# Editing a minibinder against a DUF721 domain-containing protein

The target was a DUF721 domain-containing protein from Actinomycetota.

Target sequence: MTPWQPDPPPDPGPRRLDESLDRLARGIGGPSATALGGVFTRWAEVVGEQVAAHATPLSLASGKLVVSVDHPTWATELRYLQSVVLGRLDEAVGQGVVRSLEVRVRPR

Starting binder: DKKLKALLQKILKELEEYFKNGNDDSISYFIDALEDLLDLDAFENNPKFKKIILSIITYLIKLYYTPDPDKRKEIREDAIEQIDLFIRELQ

Co-folded model of the target and the binder:
Amino acid sequence: MTPWQPDPPPDPGPRRLDESLDRLARGIGGPSATALGGVFTRWAEVVGEQVAAHATPLSLASGKLVVSVDHPTWATELRYLQSVVLGRLDEAVGQGVVRSLEVRVRPR
Amino acid sequence: DKKLKALLQKILKELEEYFKNGNDDSISYFIDALEDLLDLDAFENNPKFKKIILSIITYLIKLYYTPDPDKRKEIREDAIEQIDLFIRELQ
């Protein structure tokens, strides 16, 4: 049924798993795992609870944060607020980590 | 390259089942598989496949840093939906 075999459970000192995630993300041009994790865990803090209910960050690569929204009006709102959101992201996860937003209405 | 595409589709289908069944103990296995995939020279010349893999990594990182069971369920559901789209895009 499954092609993978169970590995022994990783001995998950958080540092070791974080190092693997960080290496993988950086290997494809992404940010550090900590910065990327911060974008997602602090998203509602950055954009506010109302926007966060309708907008979900999908990925971050080469400074471009891709955000999915559930309706075109939220896309318009996020695009209008882009500079404010980018400023708050600079404070939340580091200067220059997110340099632009790409907003997509939820694909089918 | 047909081989790279087929390998990515296989990994995506296995990841889809992983997200559906919710067993976090397997995440290091998928990290290792993704690292091996990214070492292939053909992958450097295919930015579309790179973006797919980065999106998958993003969902794994979201899940790793999110302890709330309700939010974890939401992340898994989003990941499944996105992986399904990626698989269709690769066909």

All structures and binding changes here were predicted by computation, and none was measured.

## Mutant 1: L15F/E81F

Binder L15, in helix 1, had no consistent target contact, while E81, in helix 4, formed a salt bridge with target R106. Against the starting design, L15F/E81F likely tied on binding. Phenylalanine cannot form that bridge, but the mutant could not be placed reliably on the target, so the tie said little about either position. Neither edit was kept.

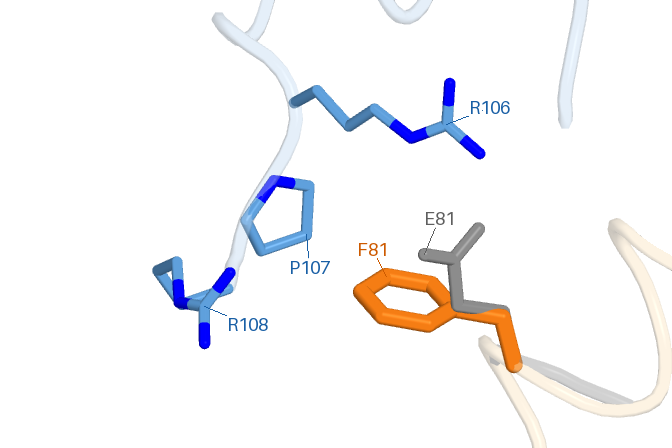
E81F near target R106, P107 and R108, with the mutant laid onto the earlier pose (old side chain gray, new one orange, target residues blue). Throughout, dashed lines are the polar contacts of just the one model drawn; the text follows the consensus of the predictions, so the two can differ.

## Mutant 2: K51E

Binder K51, in helix 3, had no regular partner on the target. The predicted binding call for K51E was unchanged from the best design so far. Glutamate found no partner either, which probably explained why reversing the charge mattered so little. The edit was dropped.

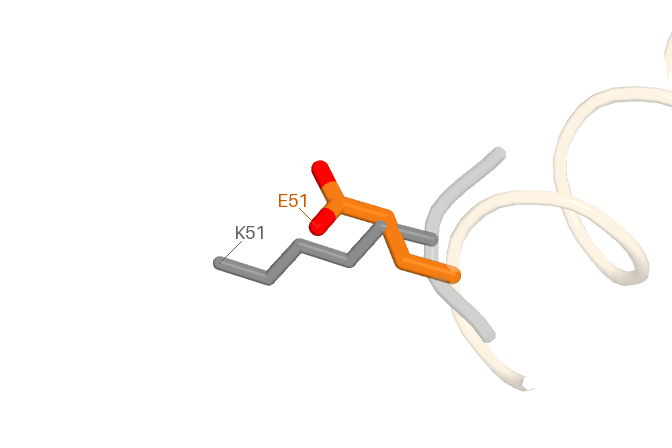
K51E, with no target residue close enough to draw.

## Mutant 3: K62F/E74L

Binder K62, in helix 3, lay against target F40 and hydrogen-bonded to the backbone of P57. E74, in helix 4, made no lasting contact. Predicted affinity after K62F/E74L stood above that of the best design so far.

In a different pose, F62 nestled among target F40, P57, L58, S59, L60 and L65, while L74 only grazed T56, L58, S68 and R106. An aromatic ring plausibly suited this largely nonpolar patch better than a charged lysine, though the two edits were not separated. Both were carried forward.

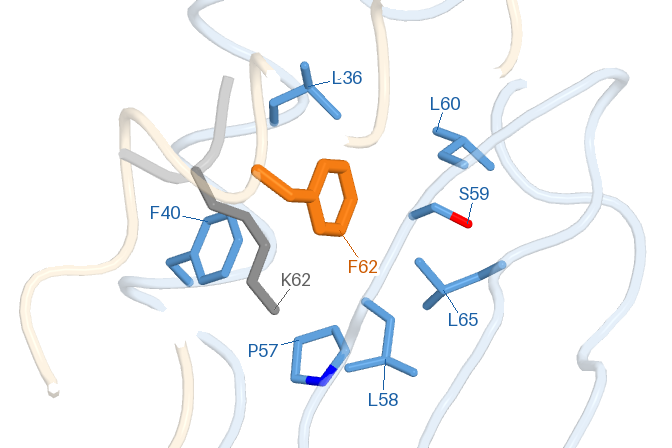
K62F among target L36, F40, P57, L58, S59, L60 and L65.

## Mutant 4: Y65S

Binder Y65, in helix 3, rested on target F40. Against the best design so far, Y65S likely lost on binding. Serine still touched F40, but the pose shifted. Binder T58 and T66 picked up target L36 and F40, respectively, and the salt bridge from binder E35 to target R23 disappeared. In this background, the loss may have reflected the rearrangement as much as the missing ring. The edit was not kept.

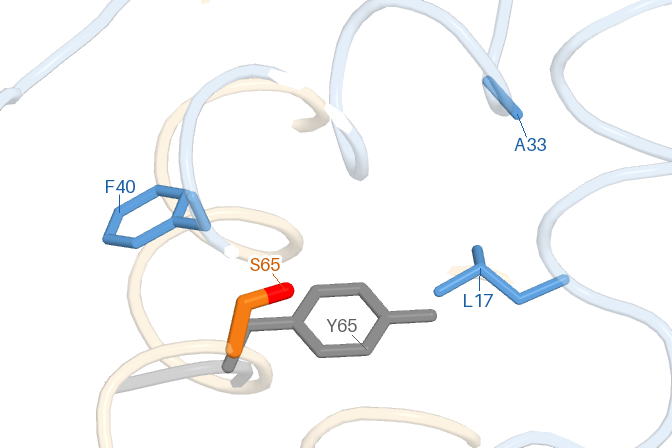
Y65S near target L17, A33 and F40.

## Mutant 5: L4A

Binder L4, in helix 1, did not engage the target consistently. Predicted binding for L4A was greatly improved over the best design so far.

Alanine did not engage it either, but contacts changed along helix 2. Binder I31 gained target S20 and L24, and L34 gained L24, while D32 let go of target P14 and R15, and E35 of S20. The smaller side chain may have let the binder's helices settle differently, although the contacts offered no direct explanation. L4A was carried forward.

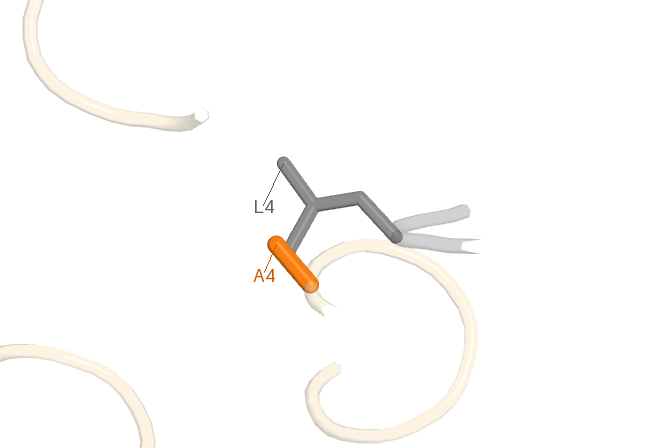
L4A, with the old binder laid onto the new pose and no target residue close enough to draw.

## Mutant 6: K71R/I75F

In binder helix 4, K71 touched target T56 and I75 touched target L58. Predicted affinity after K71R/I75F stood far below that of the best design so far. No dependable pose emerged. The larger side chains may have crowded the target strand, but there were no reliable contacts to confirm this or single out either edit. Both were dropped.

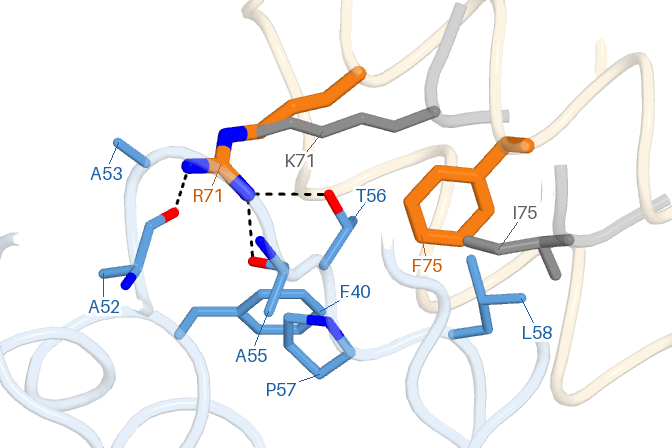
K71R/I75F near target F40, T56, P57 and L58.

## Mutant 7: E35K/L38F/Y65F/L74I

In binder helix 2, E35 touched target L24, and L38 touched L24 and I28. Binder Y65 lay against target G37 and T41, and L74 against T56. Against the best design so far, this mutant likely lost on binding.

The pose shifted. K35 retained target L24, F38 kept only I28, F65 met G37 and F40, and I74 merely brushed the strands. Binder Y59 gained target L58 and a hydrogen bond to R104, but I31 lost target L21 and L24, and L34 lost L24. Looser packing on the target helix was a plausible cause, though no single edit could be blamed. None was kept.

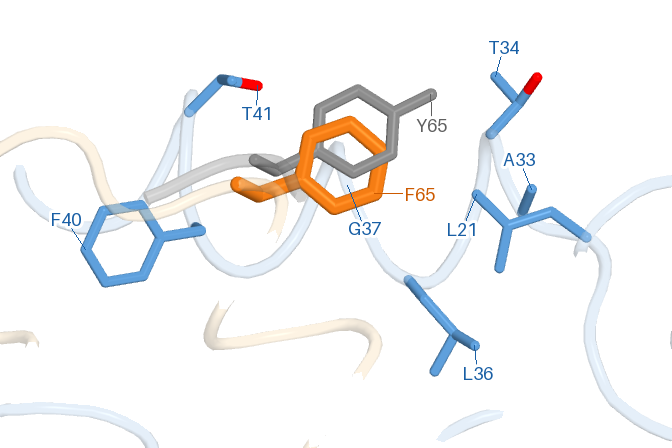
Y65F near target L36, G37, F40 and T41.

## Mutant 8: S28L/S55V

Binder S28, in helix 2, and S55, in helix 3, both lacked a stable target contact. Predicted binding for S28L/S55V was greatly weakened relative to the best design so far. L28 reached target L17 and V55 reached A61, but the pose moved and binder I31 came away from target S20, L21 and L24. The new nonpolar contacts apparently came at the expense of more useful ones. Both edits were dropped.

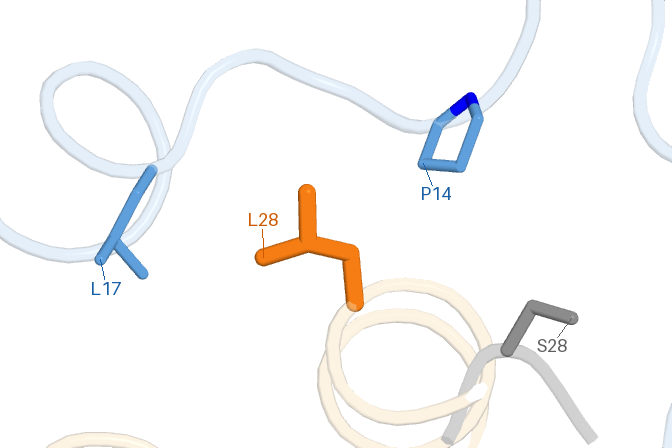
S28L near target P14 and L17, with the old binder laid onto the new pose.

## Mutant 9: E35R/F43M/L74Y/D78S

Binder E35 touched target L24, the loop residue F43 touched I28, and L74 touched T56. D78, in helix 4, lay against target L58 and formed a salt bridge with R104. Predicted affinity after these edits stood far below that of the best design so far.

The mutant had no trustworthy placement. Removing acidic groups near target R23 and R104 could have hurt, as could the other size changes, but the cause remained unresolved. No edit was kept.

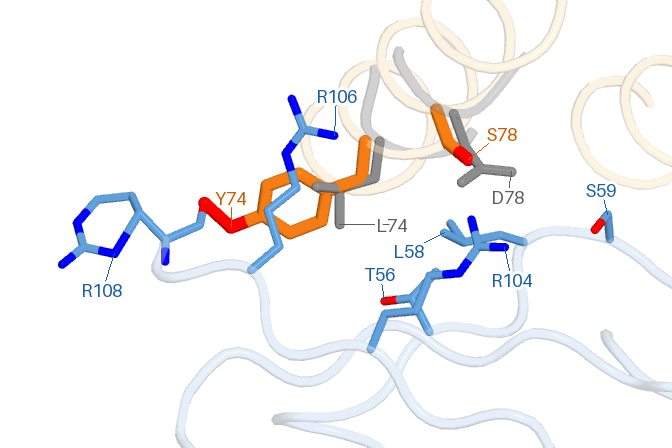
L74Y/D78S near target T56, L58, R104 and R106.

## Mutant 10: I57Y/F62W/T66W/L74Q

Binder I57, in helix 3, sat on target L24 and A25, and F62 on L36, V39, L58, S59 and L65. The loop residue T66 touched target F40, and L74 touched T56. Against the best design so far, this mutant likely lost on binding by a wide margin.

The new side chains nevertheless reached widely. Y57 added target I28 and L36 and hydrogen-bonded to the P31 and A33 backbones. W62 bonded to the L36 backbone, W66 added W43 and P57, and Q74 bonded to T56. Meanwhile, binder K50 lost target I28, and Y64 lost D18 and L21. The bulky rings may have strained the fit, but the contacts did not clearly explain so large a drop. All were discarded.

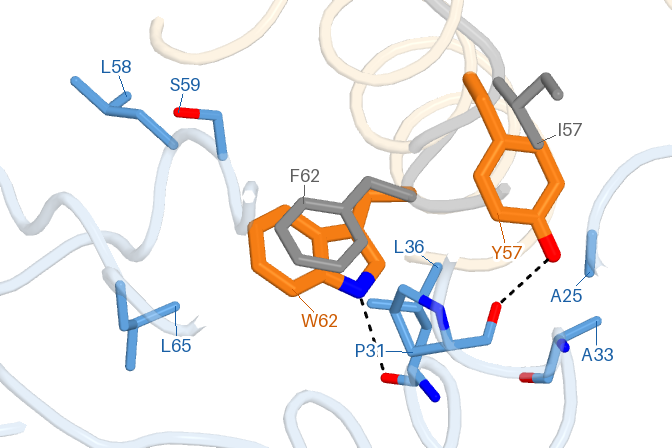
F62W/I57Y among target A25, P31, A33, L36, L58, S59 and L65.

## Mutant 11: S28L

This mutant changed only binder S28, which had no consistent target partner. The predicted binding call was much weaker than for the best design so far. As in mutant 8, leucine met target L17, the pose shifted, and binder I31 lost target S20, L21 and L24. S28L was thus sufficient for a large predicted loss, probably by displacing helix 2. It was dropped.

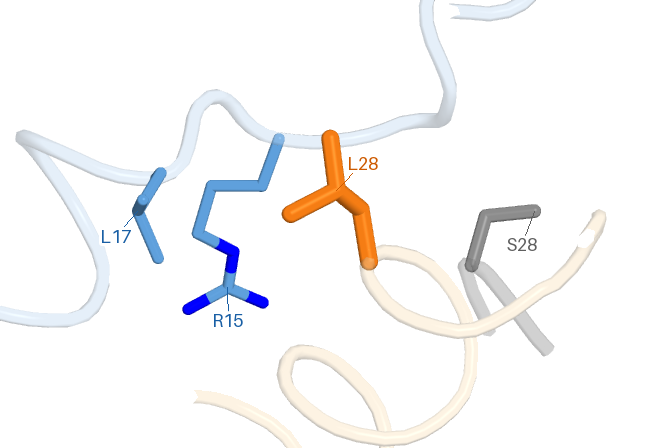
S28L near target R15 and L17, with the old binder laid onto the new pose.

## Mutant 12: I31V/T58S

Binder I31 sat against target S20, L21 and L24. T58, in helix 3, touched target L60 and hydrogen-bonded to its backbone. Predicted affinity after I31V/T58S stood about level with that of the best design so far.

V31 kept its partners and added target L17, S58 kept the hydrogen bond and added target S59, and binder Y59 gained target L58. Each edit removed a methyl group while preserving the residue's chemistry, which probably explained the tie. The pair was not kept.

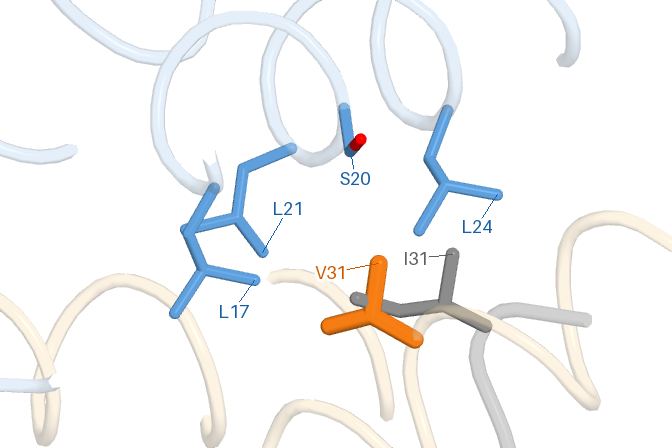
I31V against target L17, S20, L21 and L24.

## Mutant 13: G22A/I31V/K48Q/Y65S

Binder G22, in a loop, and K48, in helix 3, had no regular target contacts. I31 touched target S20, L21 and L24, and Y65 touched G37 and T41. Against the best design so far, this mutant likely won on binding.

A22 and Q48 stayed out of the interface, V31 kept only target L24, and S65 touched F40. Binder L54 gained target P31, while Y64 lost L21 and L74 lost T56. These contacts did not account for the gain. Y65S had lost on its own earlier, so its effect either depended on the background or was outweighed here. All four edits were carried forward.

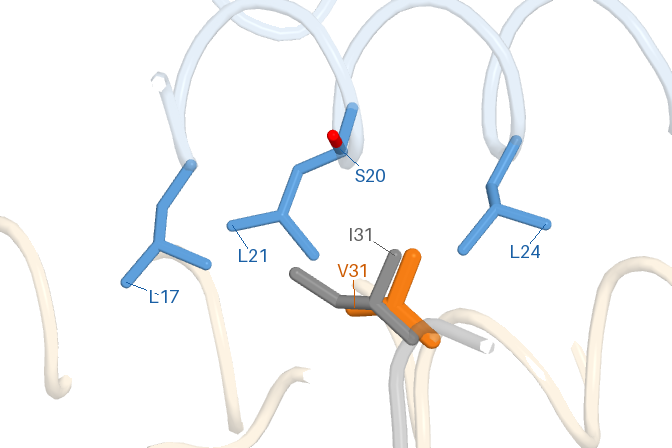
I31V near target L17, S20, L21 and L24.

## Mutant 14: L38V/K51R/Y59L/F62S

Binder L38 touched target L24 and I28, and K51 skimmed target S62. In helix 3, Y59 touched target S59, and F62 covered V39, F40, P57, L58, S59 and L65. Predicted binding was essentially unchanged from the best design so far.

V38 and R51 kept the same partners, and L59 only grazed target S59. Binder S62 retained target F40 and hydrogen-bonded to the L58 backbone. Elsewhere, binder E35 gained a hydrogen bond to target S20 and E81 a salt bridge with R104. These polar contacts may have offset the lost packing, so the ring at position 62 did not appear indispensable. The edits were not kept.

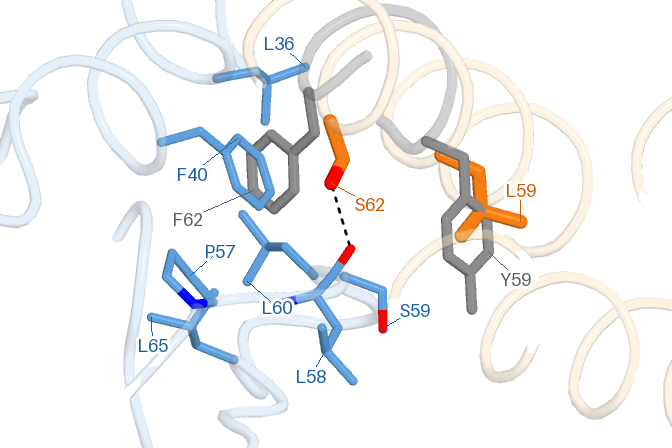
F62S/Y59L near target F40, P57, L58, S59, L60 and L65.

## Mutant 15: L38V/T58S

Binder L38 rested on target L24 and I28, and T58 on target L60. Predicted affinity after L38V/T58S stood above that of the best design so far.

V38 held both partners, while S58 touched target S59 and L60 and hydrogen-bonded to the L60 backbone. Binder V31 traded target L24 for S20, Y59 gained L58, and Y64 gained W4, though E35 lost L24 and L54 lost P31. Smaller side chains may have allowed a closer fit. Each edit had appeared in a tied mutant, however, so neither could take the credit alone. Both were carried forward.

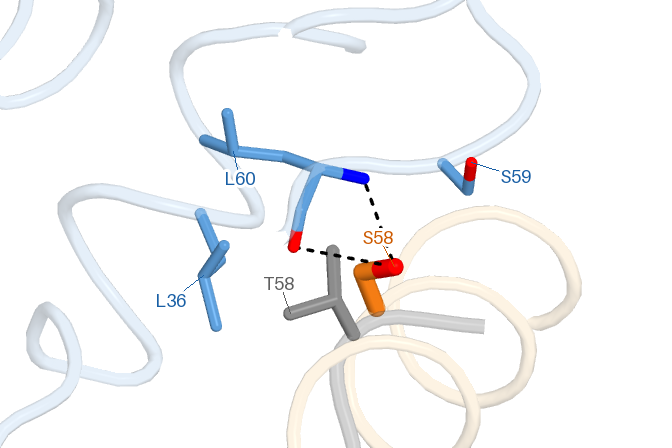
T58S near target L36, S59 and L60.

## Mutant 16: L34F/E35D/I57D/E81K

Binder L34 touched target L24, and I57 touched L24 and A25. Binder E35 and E81 formed salt bridges with target R23 and R106, respectively. Against the best design so far, this mutant likely lost on binding.

In a shifted pose, F34 kept target L24 and D35 kept the R23 bridge. D57 put a charge against the nonpolar target L24 and I28, and K81 brought a positive charge close to R106. Either mismatch could have contributed, as could binder Y64 and P67 leaving target W4 and D7. None of the edits was kept.

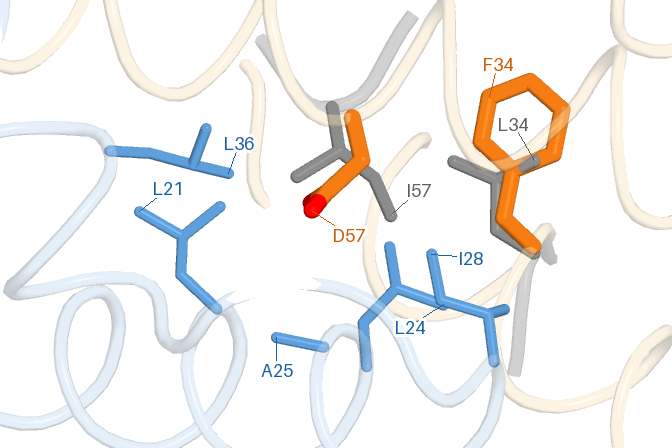
I57D/L34F near target L21, L24, A25, I28 and L36.

## Mutant 17: S28L/K51E

Binder S28 had no lasting target contact, and K51 only brushed target A61 and S62. The predicted binding call for S28L/K51E was weaker than for the best design so far.

L28 touched target D11 and R16, with a backbone hydrogen bond to D11, and E51 hydrogen-bonded to target S62. Binder D32 and D36 gained salt bridges with target R23. Yet the pose shifted again, with binder I27 losing target L17 and V31 losing S20 and L21. As in the other S28L mutants, displacement of helix 2 was the likely cause. Both edits were dropped.

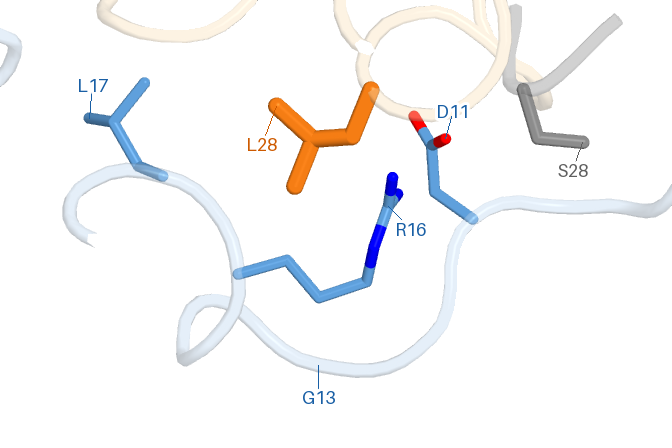
S28L near target D11, G13, R16 and L17, with the old binder laid onto the new pose.

## The overall best design

Mutant 15, carrying L4A/G22A/I31V/L38V/K48Q/T58S/K62F/Y65S/E74L, was the overall best. Its predicted binding was far better than that of the start, and its interface was modelled with confidence.

Final binder: DKKAKALLQKILKELEEYFKNANDDSISYFVDALEDLVDLDAFENNPQFKKIILSIISYLIFLYSTPDPDKRKLIREDAIEQIDLFIRELQ

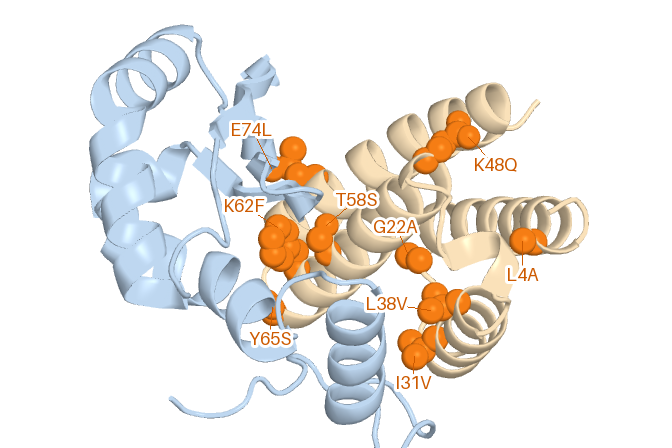
The whole final complex, with the target pale blue, the binder pale orange and side chains that differ from the start as orange spheres.

## What the predictions favored for this target

The predictions favored modestly sized nonpolar side chains along the target helix bearing L17, L21, L24, A25 and I28. Binder I27, V31, L34, V38, L54, I57 and I61 supplied these, with F43 also covering target I28.

At the target strands, they favored a small hydroxyl residue at binder 58, bonded to the target L60 backbone. F62 covered the neighboring patch of target V39, F40, L58 and L65, although serine was tolerated there alongside other edits. Binder Y64, S65, T66 and P67 held the target's N-terminal loop around W4 and D7 through packing and hydrogen bonds. Acidic residues met the target's arginines, with binder E35 facing R23, D78 facing R104 and R106, and E81 facing R106. Outside the interface, alanine was strongly favored over leucine at binder 4.

The clearest thing to avoid was leucine at binder 28, which lowered predicted binding in every mutant that carried it. Combined edits also argued, less decisively, against a charge at binder 57, a positive residue at 35 or 81, and added bulk at 38, 57, 66 or 75. New contacts tended not to help when they displaced helix 2 from the target helix.